A tryptophan with a phenylalanine right beside it marks the largely helical site considered here, on very short patch repair endonuclease from Verrucomicrobiota. The target sequence may be just one domain of the protein.

The target is: MADIYDRAKRSQIMSAIKGRGNLSTEERLRKLLVKNGISGWRRHLHSLPGKPDFTFPKQRVCIFVHGCFWHGCPHCYKPPKTNKRFWREKIAYNKKKDRRDARQLRERGYSVLTVWECKLRNEDAIARRIKRFVSL

The starting design, a minibinder of 69 residues, is: GMTIREKLNKKLDKLWEAFKEVRRELKEAIKEDMSEEEIEKLQRMYESLIKQLMNTMKQLDEVDEAENQ

The predicted pose of the binder on its target:
């Protein structure tokens, strides 16, 4: 009985930590954009598929900052030791939804850029990549 | 006394409450467009609590595995 409730609590905590729109990763990218003089973006345009973390309306570029766990990063994702089936299915669903959202955005004329949490440590590379996508 | 699992669960409870409070404060600070220094301080606390939560949950997973052996 106690193990069941303890594991449910750990799953709740993990979901909150790894959830979409992690405040830490979004704020890190915001700081990177400001630091590198990249302007013209807006946060969380609610009318767009998938609600991109950052959008450049003029250049029609959308940026998603993906938490590596929640979105199943191809380079560093490690499945949790508990609730393996639940998380495997949840991550698979999230990846399918990510592909669907990106397709819908592209159909609306947007370029879609994904920035993985693990890549935020290389700020110069990310800034150069973003500048190329939004070059005037 | 308390088992290792019980001690880790109590630690997890304390970290979880602190995390929820700091998350609320960080969200409010961003919404109110507080100074960069104030937001960065909260962000560091937020990230630190995430690391501590993850580590504690990993330790609990290890205890669970040892008890199932």
């Amino acid at each position: 009985m106690a193990d069941i409730y303890d594991r449910a609590k750990r799953s709740q905590i993990m979901s909150a930590i790894k959830g979409r729109g992690n405040l830490s990763t979004e704020e890190r990218l915001r700081k990177l954009l400001v630091k590198n003089g990249i302007s013209g973006w807006r946060r969380h345009l609610h009318s767009l598929p998938g609600k991109p973390d950052f959008t450049f309306p003029k250049q029609r570029v959308c940026i998603f900052v993906h938490g590596c766990f929640w979105h199943g990063c191809p380079h560093c994702y490690k499945p949790p030791k508990t609730n393996k089936r639940f998380w495997r299915e949840k991550i698979a669903y999230n990846k399918k939804k990510d592909r669907r959202d990106a397709r819908q955005l592209r159909e609306r004329g947007y370029s879609v850029l994904t920035v993985w949490e693990c890549k935020l440590r290389n700020e110069d590379a990310i800034a150069r990549r973003i500048k190329r996508f939004v070059s005037l | 006394g308390m088992t290792i699992r019980e001690k880790l669960n109590k630690k997890l409870d304390k970290l979880w409450e602190a995390f929820k409070e700091v998350r609320r404060e960080l969200k409010e600070a961003i919404k109110e467009d507080m100074s960069e220094e104030e937001i960065e301080k909260l962000q560091r606390m937020y990230e630190s609590l995430i690391k501590q939560l993850m580590n504690t949950m990993k330790q609990l997973d290890e205890v669970d595995e040892a008890e199932n052996q």

Every structure here is computed, and every verdict on binding is drawn from those structures without any measurement. Each trial makes a substitution in the best binder so far, called the incumbent. The starting design has no reliable placement on the target, so its contacts are unknown.

## Trial 1: position 27

Binder K27 lies in the first helix and has no known partner. How does K to M at position 27 affect predicted recognition of the target?

Predicted recognition looks essentially the same, and the incumbent stays. Trading a charge for a greasy chain of similar length leaves the placement uncertain.

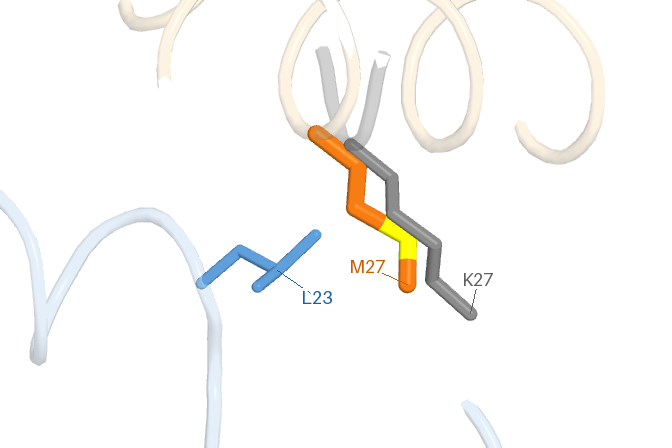
K to M at position 27 near target L23, with the old side chain gray, the new one orange and target residues blue. Throughout, dashed lines are the polar contacts of just the one model drawn; the text counts only contacts that most of the models share.

## Trial 2: position 19

Binder F19, also in the first helix, has no established contacts. Would you agree that F to K at position 19 gives a better predicted binder?

No, it is predicted to bind worse. The variant finds no dependable pose either, though a charged chain may be a poor replacement for a hydrophobic ring here.

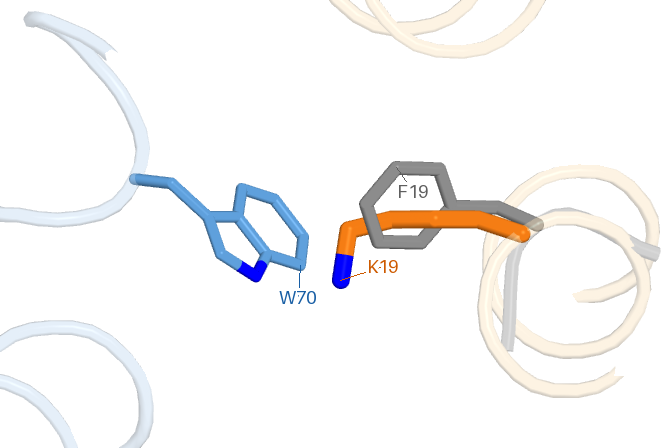
K replacing F at position 19, with target W70.

## Trial 3: position 53

Binder L53 sits in the second helix, its partners unknown. Does L to Y at position 53 disrupt the modelled association?

Yes, modelled association is disrupted. The docking remains uncertain, but tyrosine's long, rigid ring may fit less well than leucine.

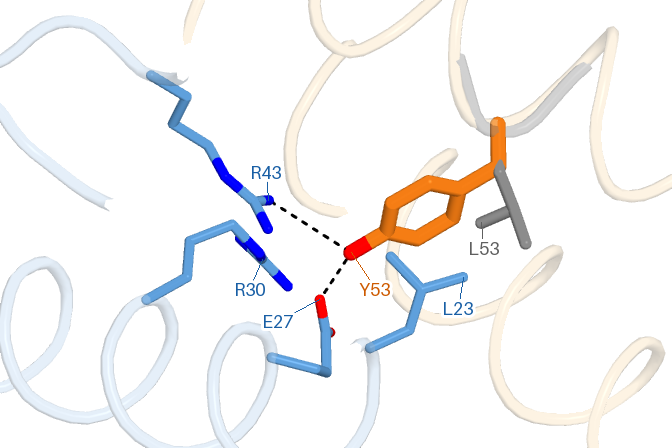
Y replacing L at position 53, with target L23, E27, R30 and R43.

## Trial 4: position 53

The incumbent keeps L53, still without defined contacts. Does L to W at position 53 compromise predicted binding?

Yes, the prediction is poorer, and no trustworthy pose emerges. Tryptophan is strongly hydrophobic, so size or shape seems a likelier problem than polarity.

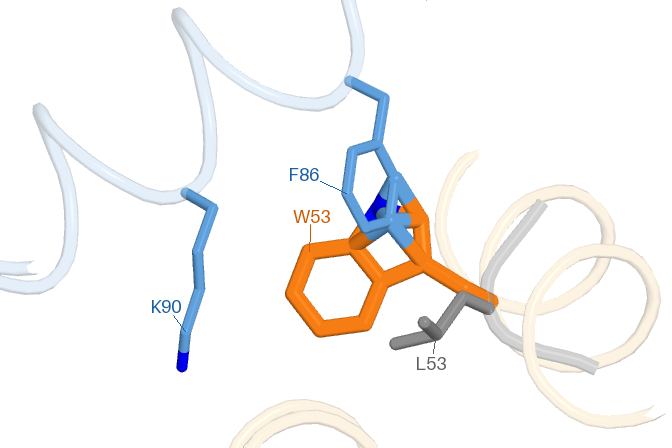
W replacing L at position 53, with target F86 and K90.

## Trial 5: position 12

Binder L12 is in the first helix, with no known target neighbor. With E in place of L at position 12, is the binder expected to become less sticky?

Yes, it is expected to be less sticky. No contacts can be assigned, although a carboxylate would be costly wherever leucine is normally buried.

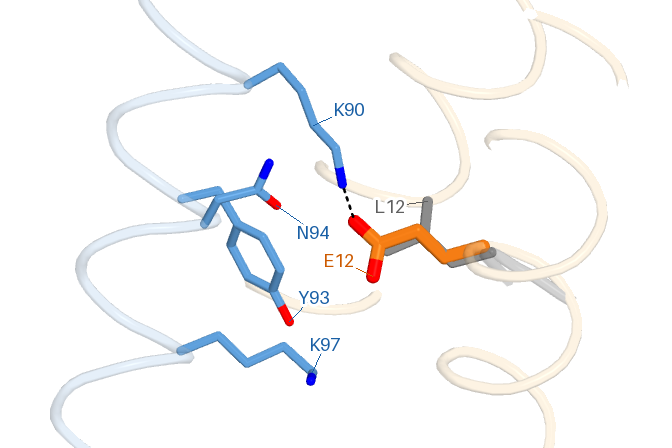
E replacing L at position 12, with target K90, Y93, N94 and K97.

## Trial 6: position 43

Binder Q43, in the second helix, has no assigned partner. What does Q to H at position 43 do to computed recognition?

Computed recognition is about unchanged, so glutamine stays. The variant does take up a definite pose, with H43 resting against target S24 and E27, but that brings no clear advantage.

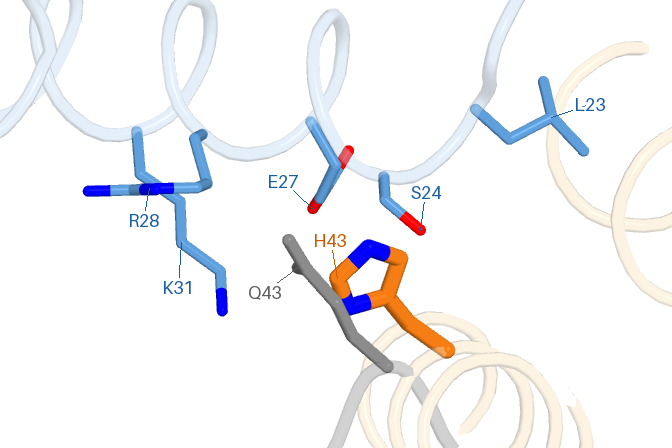
Q to H at position 43, with target L23, S24, E27, R28 and K31.

## Trial 7: position 16

Binder W16 belongs to the first helix, and its contacts are unresolved. Is it fair to say that W to L at position 16 improves predicted binding?

No, predicted binding is worse. The placement stays ambiguous, but leucine may offer too little surface to replace the broad indole ring.

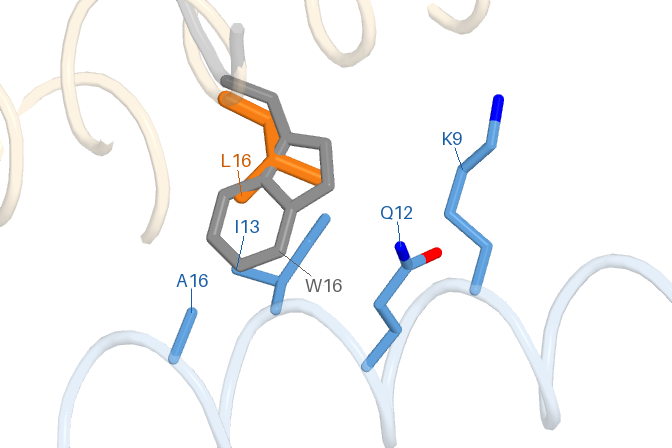
W to L at position 16, with target K9, Q12, I13 and A16.

## Trial 8: position 53

Binder L53 still has no identifiable partner. Does L to R at position 53 disrupt the predicted association?

Yes, predicted association suffers, again without a settled pose. Tyrosine, tryptophan and arginine are all larger than leucine, which suggests that this position prefers a compact hydrophobic side chain.

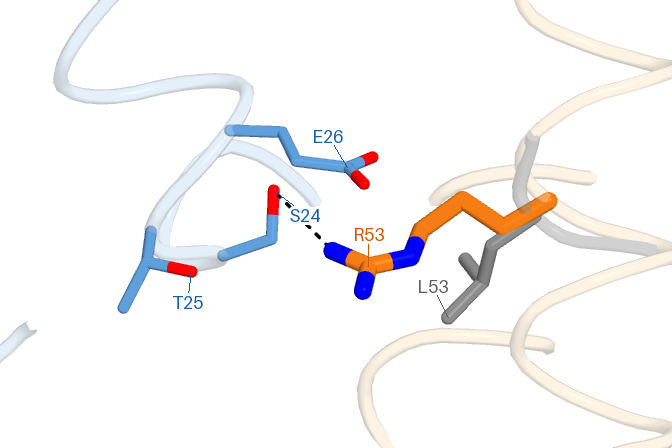
R replacing L at position 53, with target S24, T25 and E26.

## Trial 9: position 37

Binder E37 lies near the start of the second helix, with no known contacts. Does E to D at position 37 compromise modelled binding?

No, the model shows an improvement, and this variant becomes the incumbent. D37 keeps the negative charge on a shorter chain and makes no lasting contact with the target, so contacts do not explain the gain.

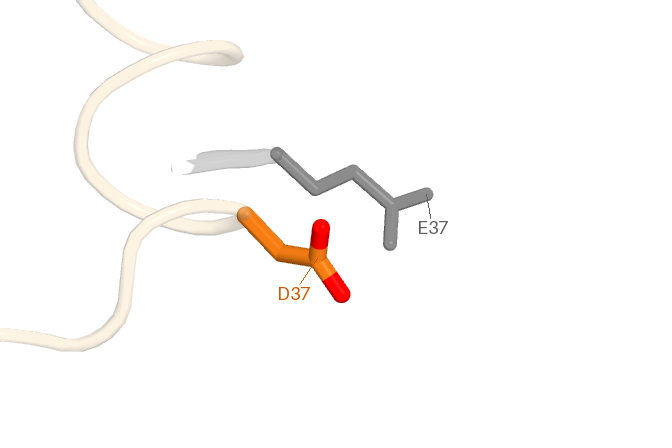
E to D at position 37, with no target residue close enough to draw.

## Trial 10: position 58

In the incumbent, which now carries D37, K58 of the second helix has no consistent target partner. Does K to H at position 58 make the binder less sticky in the prediction?

No, it is predicted to become far stickier, and H58 is carried forward. The histidine lies against target N83 and F86, where its flat ring plausibly suits an amide and an aromatic ring better than a flexible lysine does.

The pose also shifts. Binder K27 and I30 now meet target L23, and I30 also reaches target E27. Binder Q43 gives up its contact with target E27 and its hydrogen bond to target K31, while binder Y46 leaves target S24. The gain may owe something to this whole rearrangement.

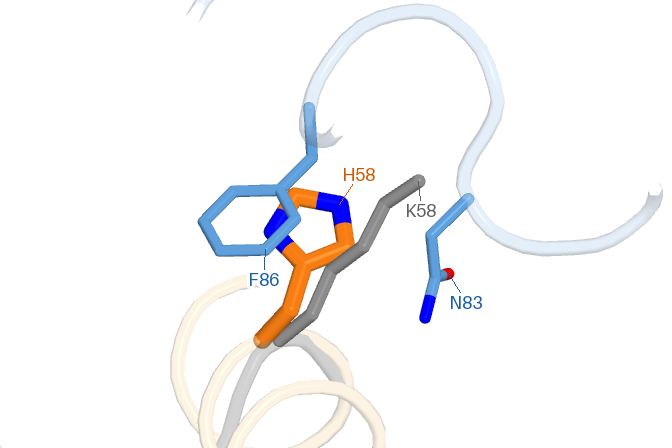
K to H at position 58, with target N83 and F86 and the old binder overlaid on the new pose.

## Trial 11: position 51

Binder K51, in the second helix, leans on target F69. How does K to M at position 51 change predicted recognition?

Predicted recognition is much the same, and lysine stays. M51 touches target W87 as well as F69. Lysine's hydrocarbon stem may already serve this aromatic patch adequately.

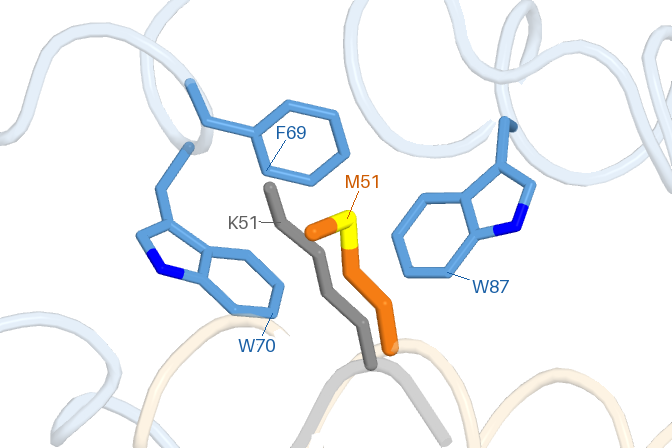
K to M at position 51, with target F69, W70 and W87.

## Trial 12: position 68

Binder N68, at the end of the second helix, only grazes target R7. Would you agree that N to W at position 68 makes a better predicted binder?

No, it is predicted to bind far worse and is dropped. W68 likewise only brushes target R7, while distant binder Y46 loses contact with target G21. The large ring gains no real partner, but the contacts hardly account for so large a loss.

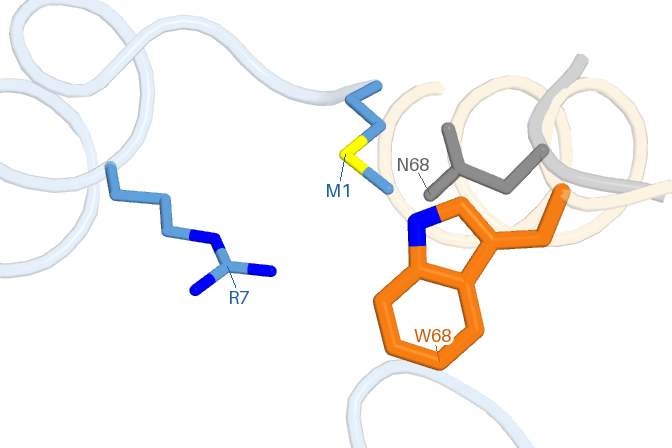
W replacing N at position 68, with target M1 and R7.

## Trial 13: position 19

Binder F19 now rests on target I17. Does F to W at position 19 disrupt the computed association?

No, computed association is promoted, and the variant becomes the incumbent. W19 covers target A16 as well as I17. Elsewhere, binder D64 comes against target R7 and binder M57 loses target M14. A broader ring probably covers this nonpolar stretch of helix better, in keeping with lysine's poorer showing here.

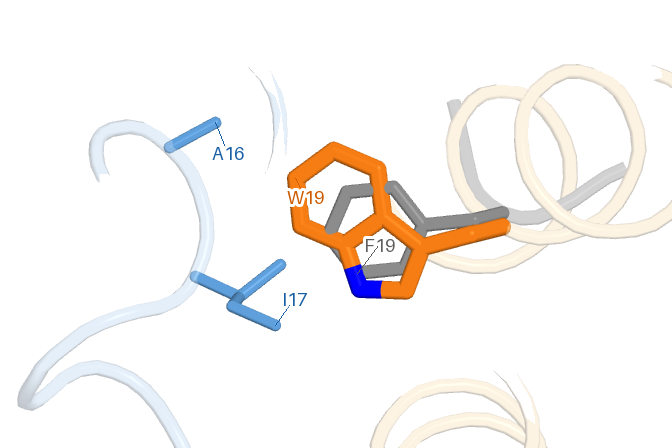
F to W at position 19, with target A16 and I17.

## Trial 14: position 51

With W19 in place, binder K51 contacts both target F69 and W87. Does K to M at position 51 now compromise predicted binding?

No, it matches the incumbent in the prediction, and lysine stays. M51 keeps both partners and adds target P80, while binder K27 loses target L23. Either long side chain seems to suit these rings.

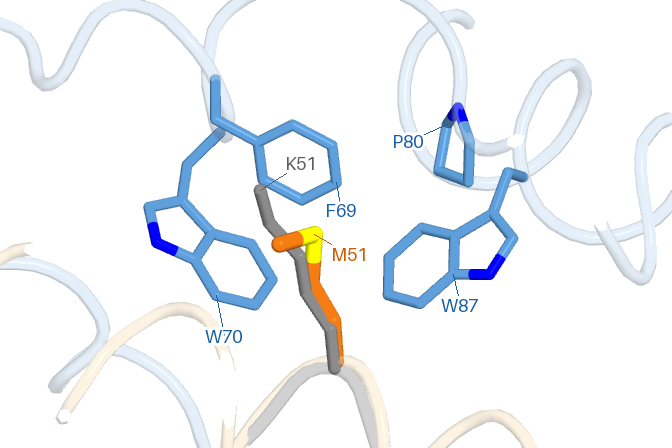
K to M at position 51, with target F69, W70, P80 and W87.

## Trial 15: position 27

Binder K27 now lies against target L23. With M in place of K at position 27, does the modelled binder become less sticky?

No, it is modelled as about equally sticky, so the incumbent stands. M27 touches the same leucine, suggesting that the contact relies on the nonpolar stem and has little need of the charge.

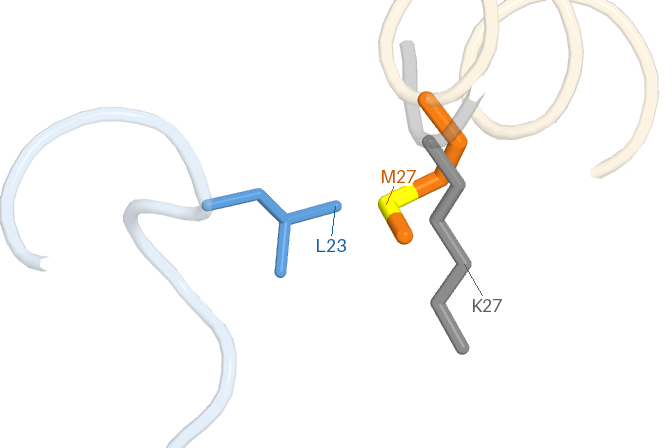
K to M at position 27, with target L23.

## Trial 16: position 34

Binder M34, in the loop between the helices, makes no persistent target contact. What effect does M to A at position 34 have on predicted recognition?

Predicted recognition looks essentially the same, and methionine stays. A34 also has no steady partner, which probably explains the tolerance. Binder D64 no longer nestles against target R7, at no evident cost.

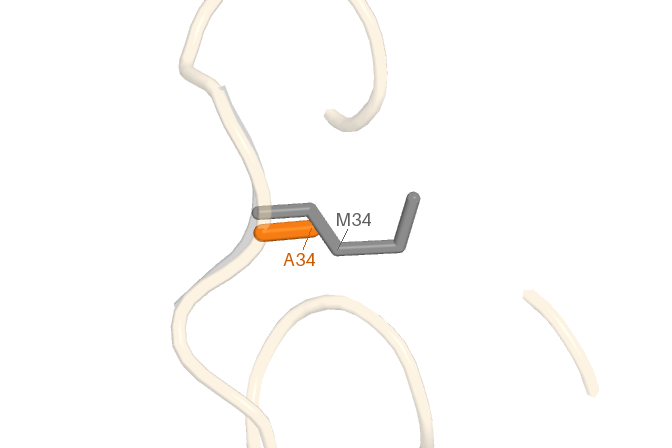
M to A at position 34, with no target residue close enough to draw.

## What the predictions favor

The best design carries E to D at position 37, K to H at position 58 and F to W at position 19. It is predicted to bind far better than the start, with a well-defined interface.

Its sequence is: GMTIREKLNKKLDKLWEAWKEVRRELKEAIKEDMSEDEIEKLQRMYESLIKQLMNTMHQLDEVDEAENQ

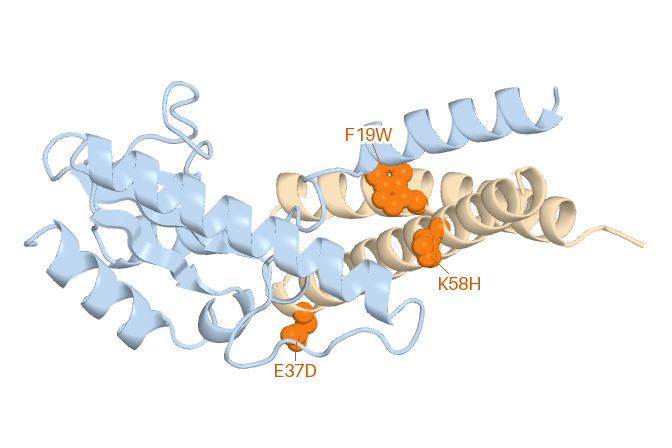
The final complex, with the target pale blue, the binder pale orange and the side chains that differ from the start as orange spheres.

The predictions favor hydrophobic cover for target I13, A16 and I17, supplied by binder L12, W16, W19, I50 and L53. Large rings suit positions 16 and 19, and leucine suits 12 and 53. Binder M54 reaches the aromatic cluster of target W70, F86 and W87, with histidine at 58 against F86 and N83. Lysine and methionine serve equally at positions 27 and 51.

Other contacts come from the final model alone. Binder L26 and I30 cover target L23, binder Q43 and Y46 hydrogen bond to the backbone of that loop, and binder N55 hydrogen bonds to target T82, N83 and W87. Acidic binder residues pair with basic target ones: D13 with K9, D33 with K31, D61 with R10, and D64 with R7 and R10. Binder R44 forms a salt bridge with target E117.

The predictions argue against glutamate at 12, shrinking the ring at 16 to leucine, lysine at 19, bulkier side chains at 53 and tryptophan at 68. All but the last were tried before the pose was defined, so the reasons for them remain tentative.